Engineer: The target is a GrpB family protein.

Target sequence: MKDSHTILVPYQPSWSDKFEVEKDKLQKIFGDKVIAIEHIGSTSIPGLSSKPIIDIAVLIEKREDGDSFIKLLEEFVYSYDKLNSSGERHLFRKGNPTEFHLSIAYKDNGGFWERQILFRDYLRKHSNYRDEYQKLKEGLLQTDPTGKGSYVGGKTEFVNRVLALAEIEKMGK

Starting minibinder: DEDEEEELEEALEAMEDMSQEEKVDFLDYLENNGMESLYERLSDYLAEDEDFFDYYHKEVASGFYDF

This is the structural model for those sequences.
């Protein structure tokens, strides 16, 4: 049985509502440090099939403040994911099965935030690339139904291409 | 508990013979098959292994997890 346990489901408008509810909670947790909170990742792109995990980015000013939120977020049932964190973001997971991915992003170290927003906005505007991405993801899951490393790595070339196109569009408008 | 510690130790022993790519495949297997507790504990352990951490970030790119 070649069941995909990494299941792509059709876009659901309710994902935006789930984001808004969680955003309100995050605003209170981060308080005055919040610069912005954005819905990112595939569930933020209407018409794109994805895993039903709501990806959220919270932008704060300073990377050095990020470590202090690890214990605080655990009180709100967010588990820190050190392996998938970097200098540009602290990643957290919430839910079992996972319902939310939360990334703390930083204005003073902002590569992650900028890439996520550029990618999202470009696919929101360009349905041909959105549909290409969906076919890519579906194809990768058929050849690697467990979602092994090839699924994540196989998206890298496409993502980098979109980011390059988005930068050109931003500069040349 | 003791069963969870024993499970972790067995997984760590098994990984001694794995390549970096095989370790990534093993983590993906655990996550995708509902073995969340073991996945999280191994992920935390491997995050402290500098060679694996560098491999993971070069070859798997954590930023693409959210796309």
């Amino acid at each position: 049985m070649k069941d995909s346990h990494t299941i792509l489901v059709p876009y659901q408008p309710s994902w935006s509502d789930k984001f808004e509810v969680e955003k309100d909670k995050l605003q209170k947790i981060f308080g005055d440090k919040v610069i912005a909170i954005e819905h990112i990742g595939s569930t933020s792109i209407p018409g794109l099939s994805s895993k039903p995990i709501i990806d959220i980015a919270v932008l704060i000013e300073k990377r050095e403040d990020g470590d202090s939120f690890i214990k605080l977020l655990e009180e709100f049932v967010y588990s820190y994911d050190k392996l998938n964190s970097s200098g540009e973001r602290h990643l957290f997971r919430k839910g079992n099965p996972t319902e939310f991915h939360l990334s703390i992003a930083y204005k003073d170290n902002g590569g992650f935030w900028e890439r996520q927003i550029l990618f999202r906005d470009y696919l929101r505007k360009h349905s041909n690339y959105r549909d290409e991405y969906q076919k890519l993801k579906e194809g990768l899951l058929q050849t690697d139904p467990t979602g092994k490393g090839s699924y994540v790595g196989g998206k890298t070339e496409f993502v980098n291409r979109v980011l390059a196109l988005a930068e050109i569009e931003k500069m040349g408008k | 508990d003791e069963d969870e510690e024993e499970e972790l130790e067995e997984a760590l022993e098994a990984m001694e013979d794995m390549s970096q790519e095989e370790k990534v495949d093993f983590l993906d297997y655990l996550e995708n098959n509902g073995m969340e507790s073991l996945y999280e504990r191994l992920s935390d352990y491997l995050a402290e292994d500098e060679d694996f951490f560098d491999y993971y970030h070069k070859e798997v790119a954590s930023g693409f997890y959210d796309f």

Analyst: All structures and outcomes here are computed predictions, untested by experiment.

Engineer: Binder Ser43, in helix 3, only grazes target Asp81 and Leu83. What does Ser43Arg do?

Analyst: It is expected to enhance affinity, and this design becomes the parent sequence. Arginine packs against both residues and forms a salt bridge with Asp81, which probably outweighs having the target's positive Arg93 nearby.

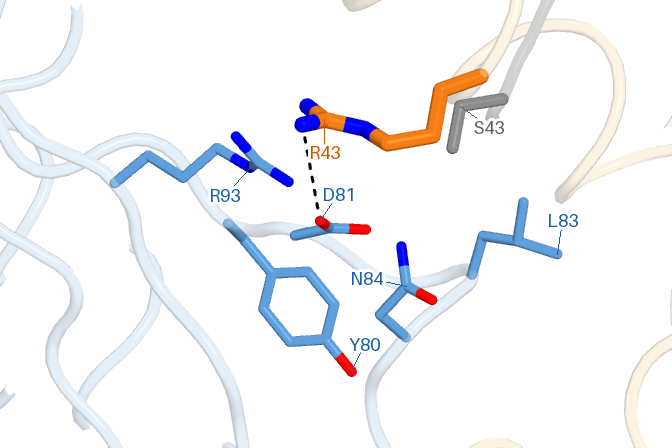
Ser43Arg, with the old side chain gray, the new one orange, and target residues including Asp81, Leu83 and Arg93 blue. Here and below, any dashes link polar atoms that lie close in one sampled model; the text goes by what most predictions agree on, which may be fewer bonds.

Engineer: What about Arg43Ala, replacing that partner of target Asp81 and Leu83?

Analyst: It ranks worse than the parent sequence. Alanine loses the salt bridge and hardly reaches Leu83, suggesting that length and charge matter here.

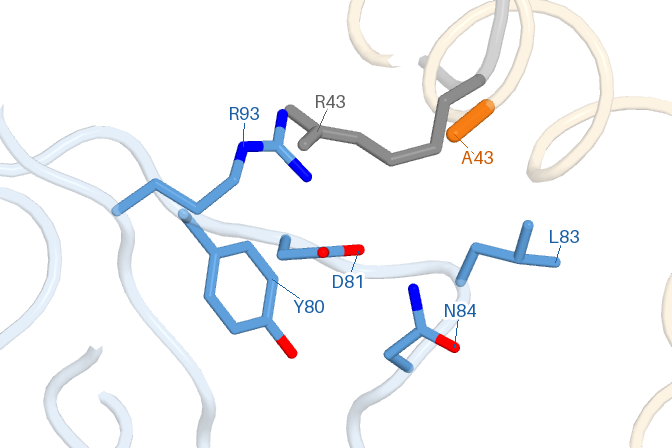
Arg43Ala beside target Asp81, Leu83 and Arg93.

Engineer: And Arg43Lys with Phe64Ser and Asp66Gly? In the binder's tail, Phe64 lies against target Thr156, Val159 and Asn160, while Asp66 bonds to target Arg89 and Ser103.

Analyst: Together they are predicted to be deleterious. Lysine keeps the bridge to target Asp81 and serine hydrogen-bonds to target Val152 and Thr156, but the aromatic packing and Arg89 bridge disappear, and the binder shifts. No single change can be blamed.

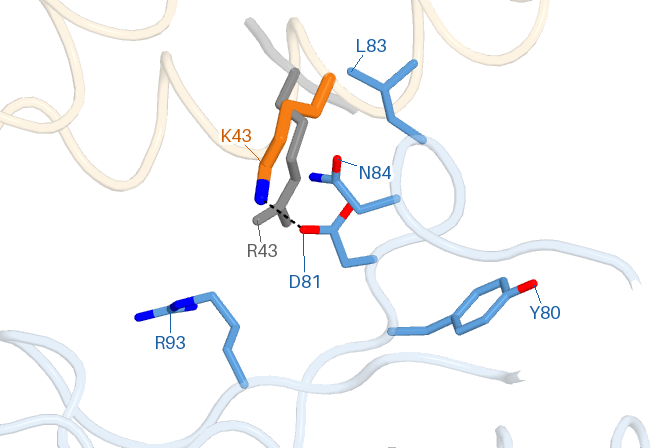
Arg43Lys near target Asp81, Leu83 and Arg93.

Engineer: Binder Asn33 brushes target Lys2, Ser4 and His5. How does Asn33Asp fare?

Analyst: It ranks about the same, so the parent sequence stays. Aspartate rests against target Ser4, a contact that seems to add little.

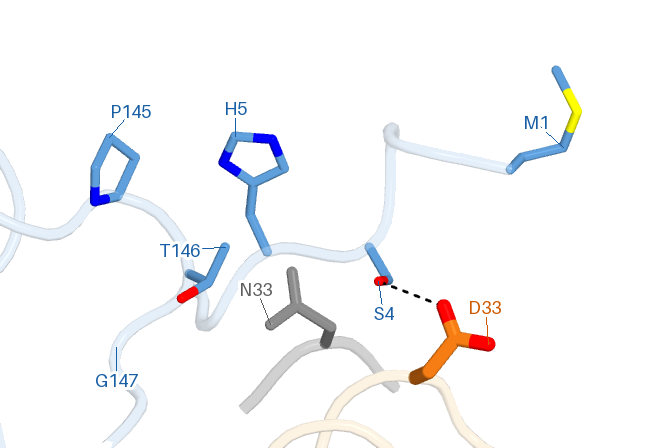
Asn33Asp with target Ser4, His5 and Pro145.

Engineer: Binder Ala61, in helix 4, has no consistent target contact. What happens with Ala61Leu?

Analyst: The change is predicted to be beneficial and joins the parent sequence. Leucine reaches target Asn84, probably burying surface that alanine is too short to cover.

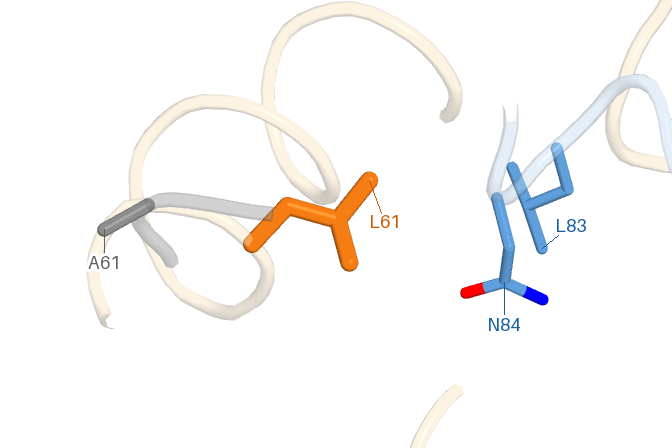
Ala61Leu next to target Leu83 and Asn84.

Engineer: What of Asp44Pro, where the binder's aspartate skims target Tyr80?

Analyst: That is expected to reduce affinity. Proline makes no lasting contact, and binder Arg43 loses its packing on target Leu83. Lacking a backbone amide hydrogen, proline may distort helix 3.

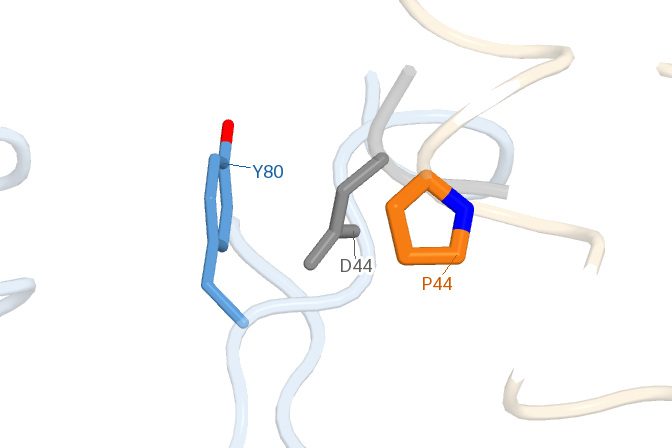
Asp44Pro near target Tyr80.

Engineer: Binder Met35 sits in a loop without engaging the target. What does Met35Glu do?

Analyst: It is predicted to be neutral and is not kept. Glutamate finds no partner either, which likely explains the indifference.

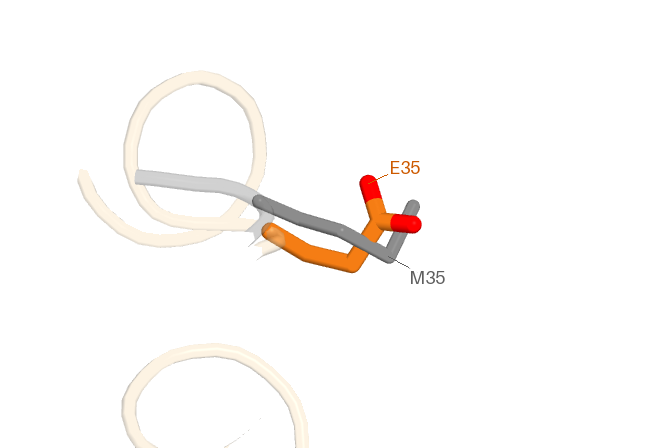
Met35Glu, with no target residue close enough to draw.

Engineer: How about Asp25Asn, Ser37Val and Glu40Asn? Of these binder residues, only Glu40 meets the target, faintly, at Ser79.

Analyst: This design ranks better, and all three changes enter the parent sequence. Asn25, in helix 2, hydrogen-bonds to the backbone of target Gly147 and packs against Gly147 and Ser150. Val37 has no steady contact, and Asn40 just grazes target Arg93. Binder Glu22 and Tyr29 also settle onto target Lys148 and Pro145. Asn25 is a plausible contributor, since an amide can donate a hydrogen bond, but its effect is not isolated.

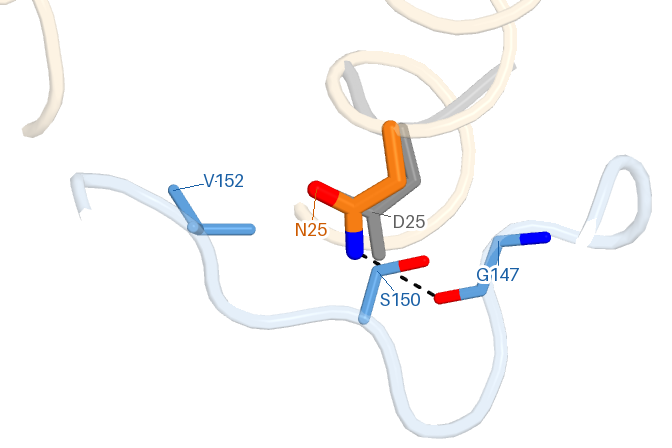
Asp25Asn by target Gly147, Ser150 and Val152, with the old binder laid onto the new pose.

Engineer: Binder Glu36 packs against target Pro97 and Thr98, hydrogen-bonding to the threonine's backbone and side chain. And Glu36Gln?

Analyst: Affinity is expected to fall. Glutamine only brushes target Asn96 and Thr98, and the binder moves. This loop probably prefers a carboxylate, which accepts hydrogen bonds through both oxygens.

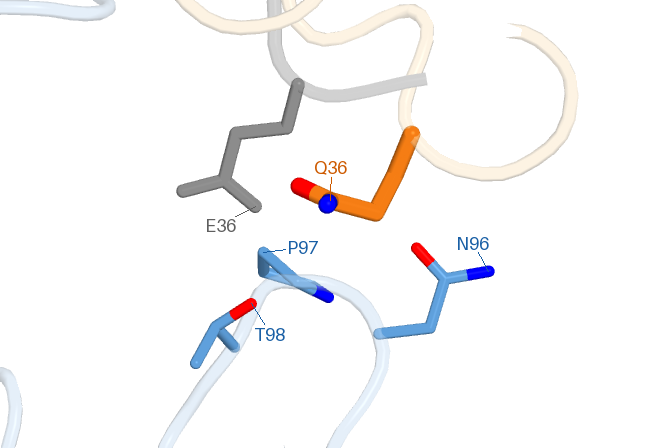
Glu36Gln beside target Asn96, Pro97 and Thr98.

Engineer: Take Asn25Asp, Arg43Ala and Tyr65Leu. Asn25 holds target Gly147 and Ser150, Arg43 holds target Asp81 and Leu83, and Tyr65 lightly meets target Lys155.

Analyst: The combination ranks worse. In a shifted pose, Asp25 trades its hydrogen bond for a salt bridge to target Lys148, Ala43 keeps only Leu83, and Leu65 has no steady partner. Arg43Ala is unfavorable alone, so it likely contributes.

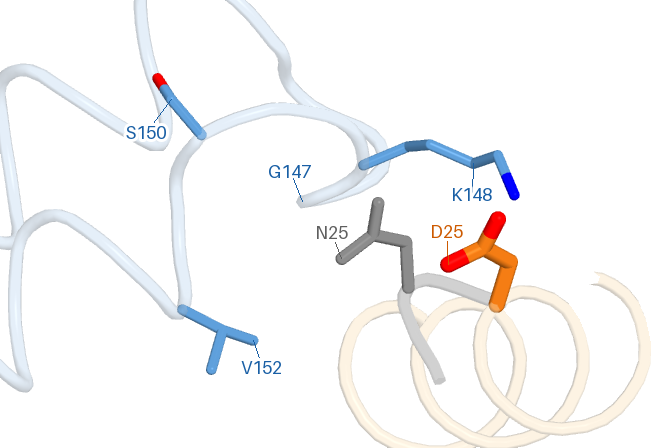
Asn25Asp with target Gly147, Lys148 and Ser150.

Engineer: What about Glu22Ile, Asn40Phe and Tyr56Ile? Glu22 lies on target Gly147 and Lys148, and Asn40 grazes target Arg93. Tyr56 covers target Leu83 and Asn84, hydrogen-bonding to the latter.

Analyst: They are predicted to be strongly deleterious. The binder cannot be placed reliably, so there are no new contacts to explain the result.

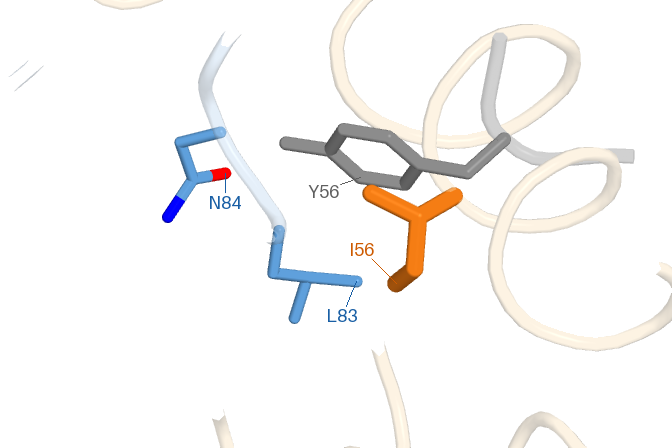
Tyr56Ile with target Leu83 and Asn84.

Engineer: And Asn25Ala, His57Lys and Phe67Gln? Asn25 bonds to target Gly147, and His57 to the backbone of target Leu83 and Ser85. Phe67 nestles among target Arg115, Gln116, Phe119 and Val159.

Analyst: These are expected to reduce affinity. Lys57 keeps the backbone bonds and adds one to target Lys82, but Ala25 merely skims target Thr146, and Gln67 disengages. Either loss could be responsible.

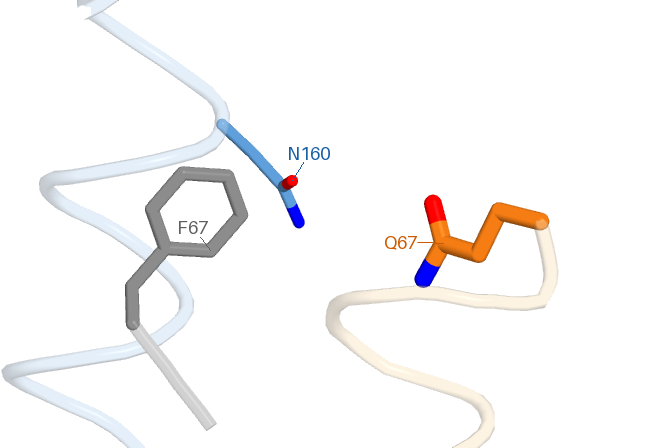
Phe67Gln near target Asn160, with the old binder laid onto the new pose.

Engineer: How do Tyr56Leu, Phe64Met and Tyr65Ser fare? Tyr56 covers target Leu83 and Asn84, Phe64 now rests on target Arg115, Val159 and Asn160, and Tyr65 brushes target Lys155.

Analyst: That design ranks far worse. Leu56 retains only Leu83 and Met64 only Arg115, while Ser65 hydrogen-bonds to target Arg89. Binder Leu61 also leaves Asn84. Thinner packing at two patches is a likely cause.

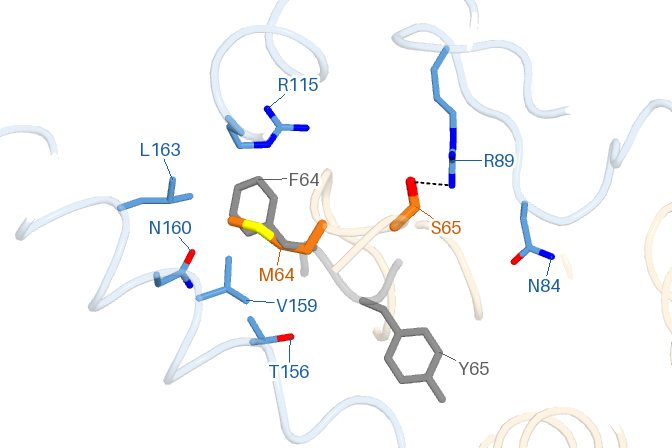
Phe64Met and Tyr65Ser among target Arg89, Arg115, Val159 and Asn160.

Engineer: Consider Phe26Asn, Tyr39His and Phe64Leu. Phe26 lies on target Pro145, Tyr39 packs and hydrogen-bonds with target Arg93, and Phe64 sits as before.

Analyst: The set is predicted to be deleterious. Asn26 and His39 lose their partners, and Leu64 scarcely reaches target Thr156. The larger rings seem to fit better, though their contributions cannot be separated.

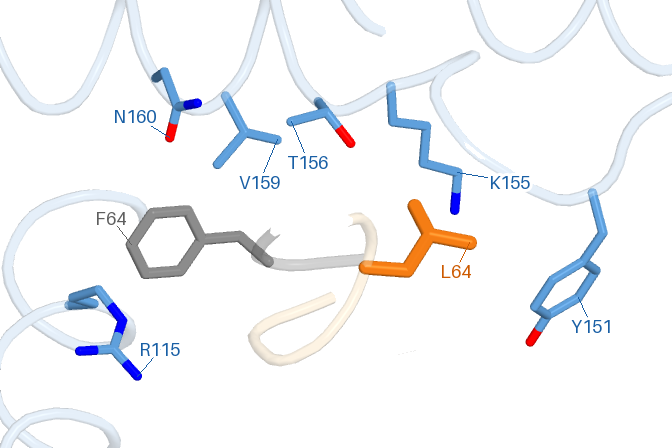
Phe64Leu near target Arg115, Thr156 and Val159.

Engineer: What of Asn32Tyr, Phe53Leu and Phe67Trp? Asn32 hydrogen-bonds to target Lys51, Phe53 covers target Lys82 and Leu83, and Phe67 occupies the patch around target Phe119.

Analyst: Reduced affinity is expected. Tyr32 packs instead on target Leu141 and Tyr151, Leu53 keeps only Leu83, and Trp67 retains the same packing partners. The pose shifts, and binder Glu22 and Tyr39 lose packing, which may outweigh the gains.

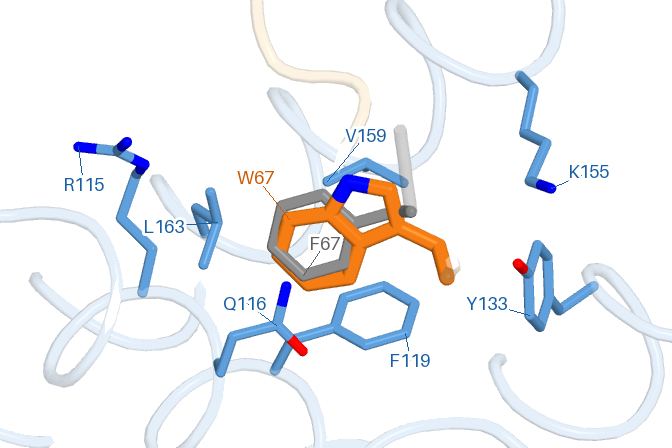
Phe67Trp among target Arg115, Gln116, Phe119 and Val159.

Engineer: And Glu22Thr, Tyr39Glu and Ala47Trp? Glu22 meets target Gly147 and Lys148, Tyr39 holds target Arg93, and Ala47 sits against target Lys82 and Leu83.

Analyst: This ranks far worse. Thr22 loses contact, Glu39 forms a salt bridge with Arg93, and Trp47 touches only Lys82. Tryptophan's bulk may force the accompanying shift in pose, but the other changes could matter too.

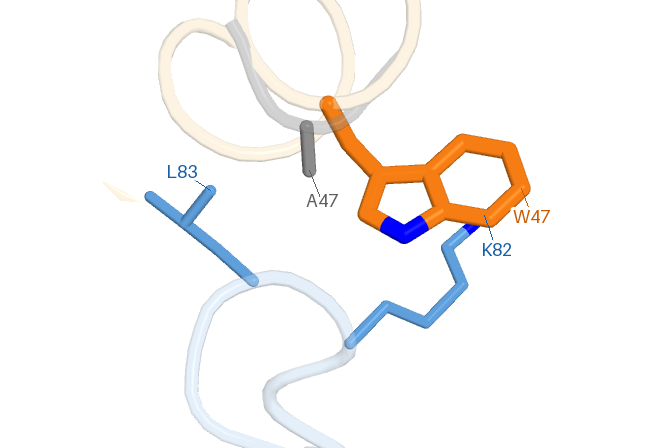
Ala47Trp beside target Lys82 and Leu83.

Engineer: Binder Tyr65 just brushes target Lys155. What does Tyr65Phe do?

Analyst: It is expected to leave affinity about unchanged and is not adopted. Phenylalanine packs against target Arg115, Val159, Asn160 and Leu163, so the contacts do not explain the lack of gain.

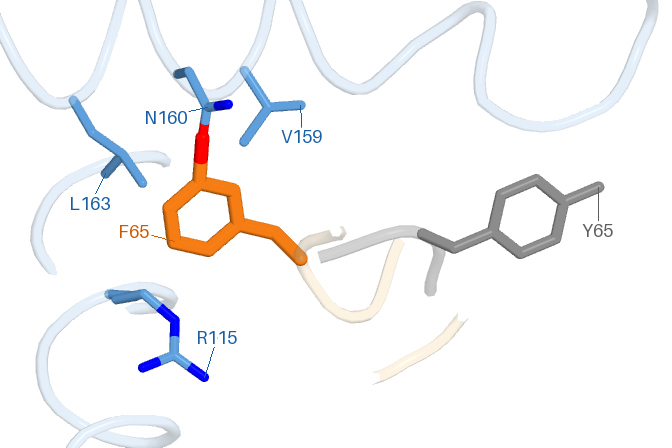
Tyr65Phe by target Arg115, Val159, Asn160 and Leu163, with the old binder laid onto the new pose.

Engineer: Which design is best overall?

Analyst: The one carrying Asp25Asn, Ser37Val, Glu40Asn, Ser43Arg and Ala61Leu. It ranks far better than the start, and its interface is predicted with confidence.

Final sequence: DEDEEEELEEALEAMEDMSQEEKVNFLDYLENNGMEVLYNRLRDYLAEDEDFFDYYHKEVLSGFYDF

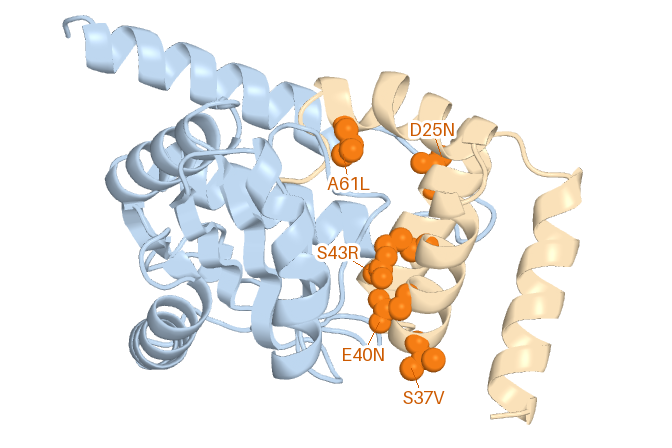
The final complex, with the target pale blue, the binder pale orange and side chains that differ from the start as orange spheres.

Engineer: What does this target want from a binder?

Analyst: The predictions favor close coverage of target Asp81 to Asn84. Single changes support a long, positive arginine at binder position 43 and a hydrophobic leucine at 61, as well as a carboxylate at 36 for target Thr98.

Grouped changes give less certain support to a small residue at binder position 47 and aromatics at 53 and 56 around target Leu83. They also suggest phenylalanines at 64 and 67 for target Arg115 and Val159, tyrosine at 39 for target Arg93, and an amide at 25 with a ring at 26 for the target's Pro145 to Ser150 loop.

The predictions disfavor proline at binder position 44, alanine at 43 and glutamine at 36, and probably also bulk at 47 or trimming the interface aromatics.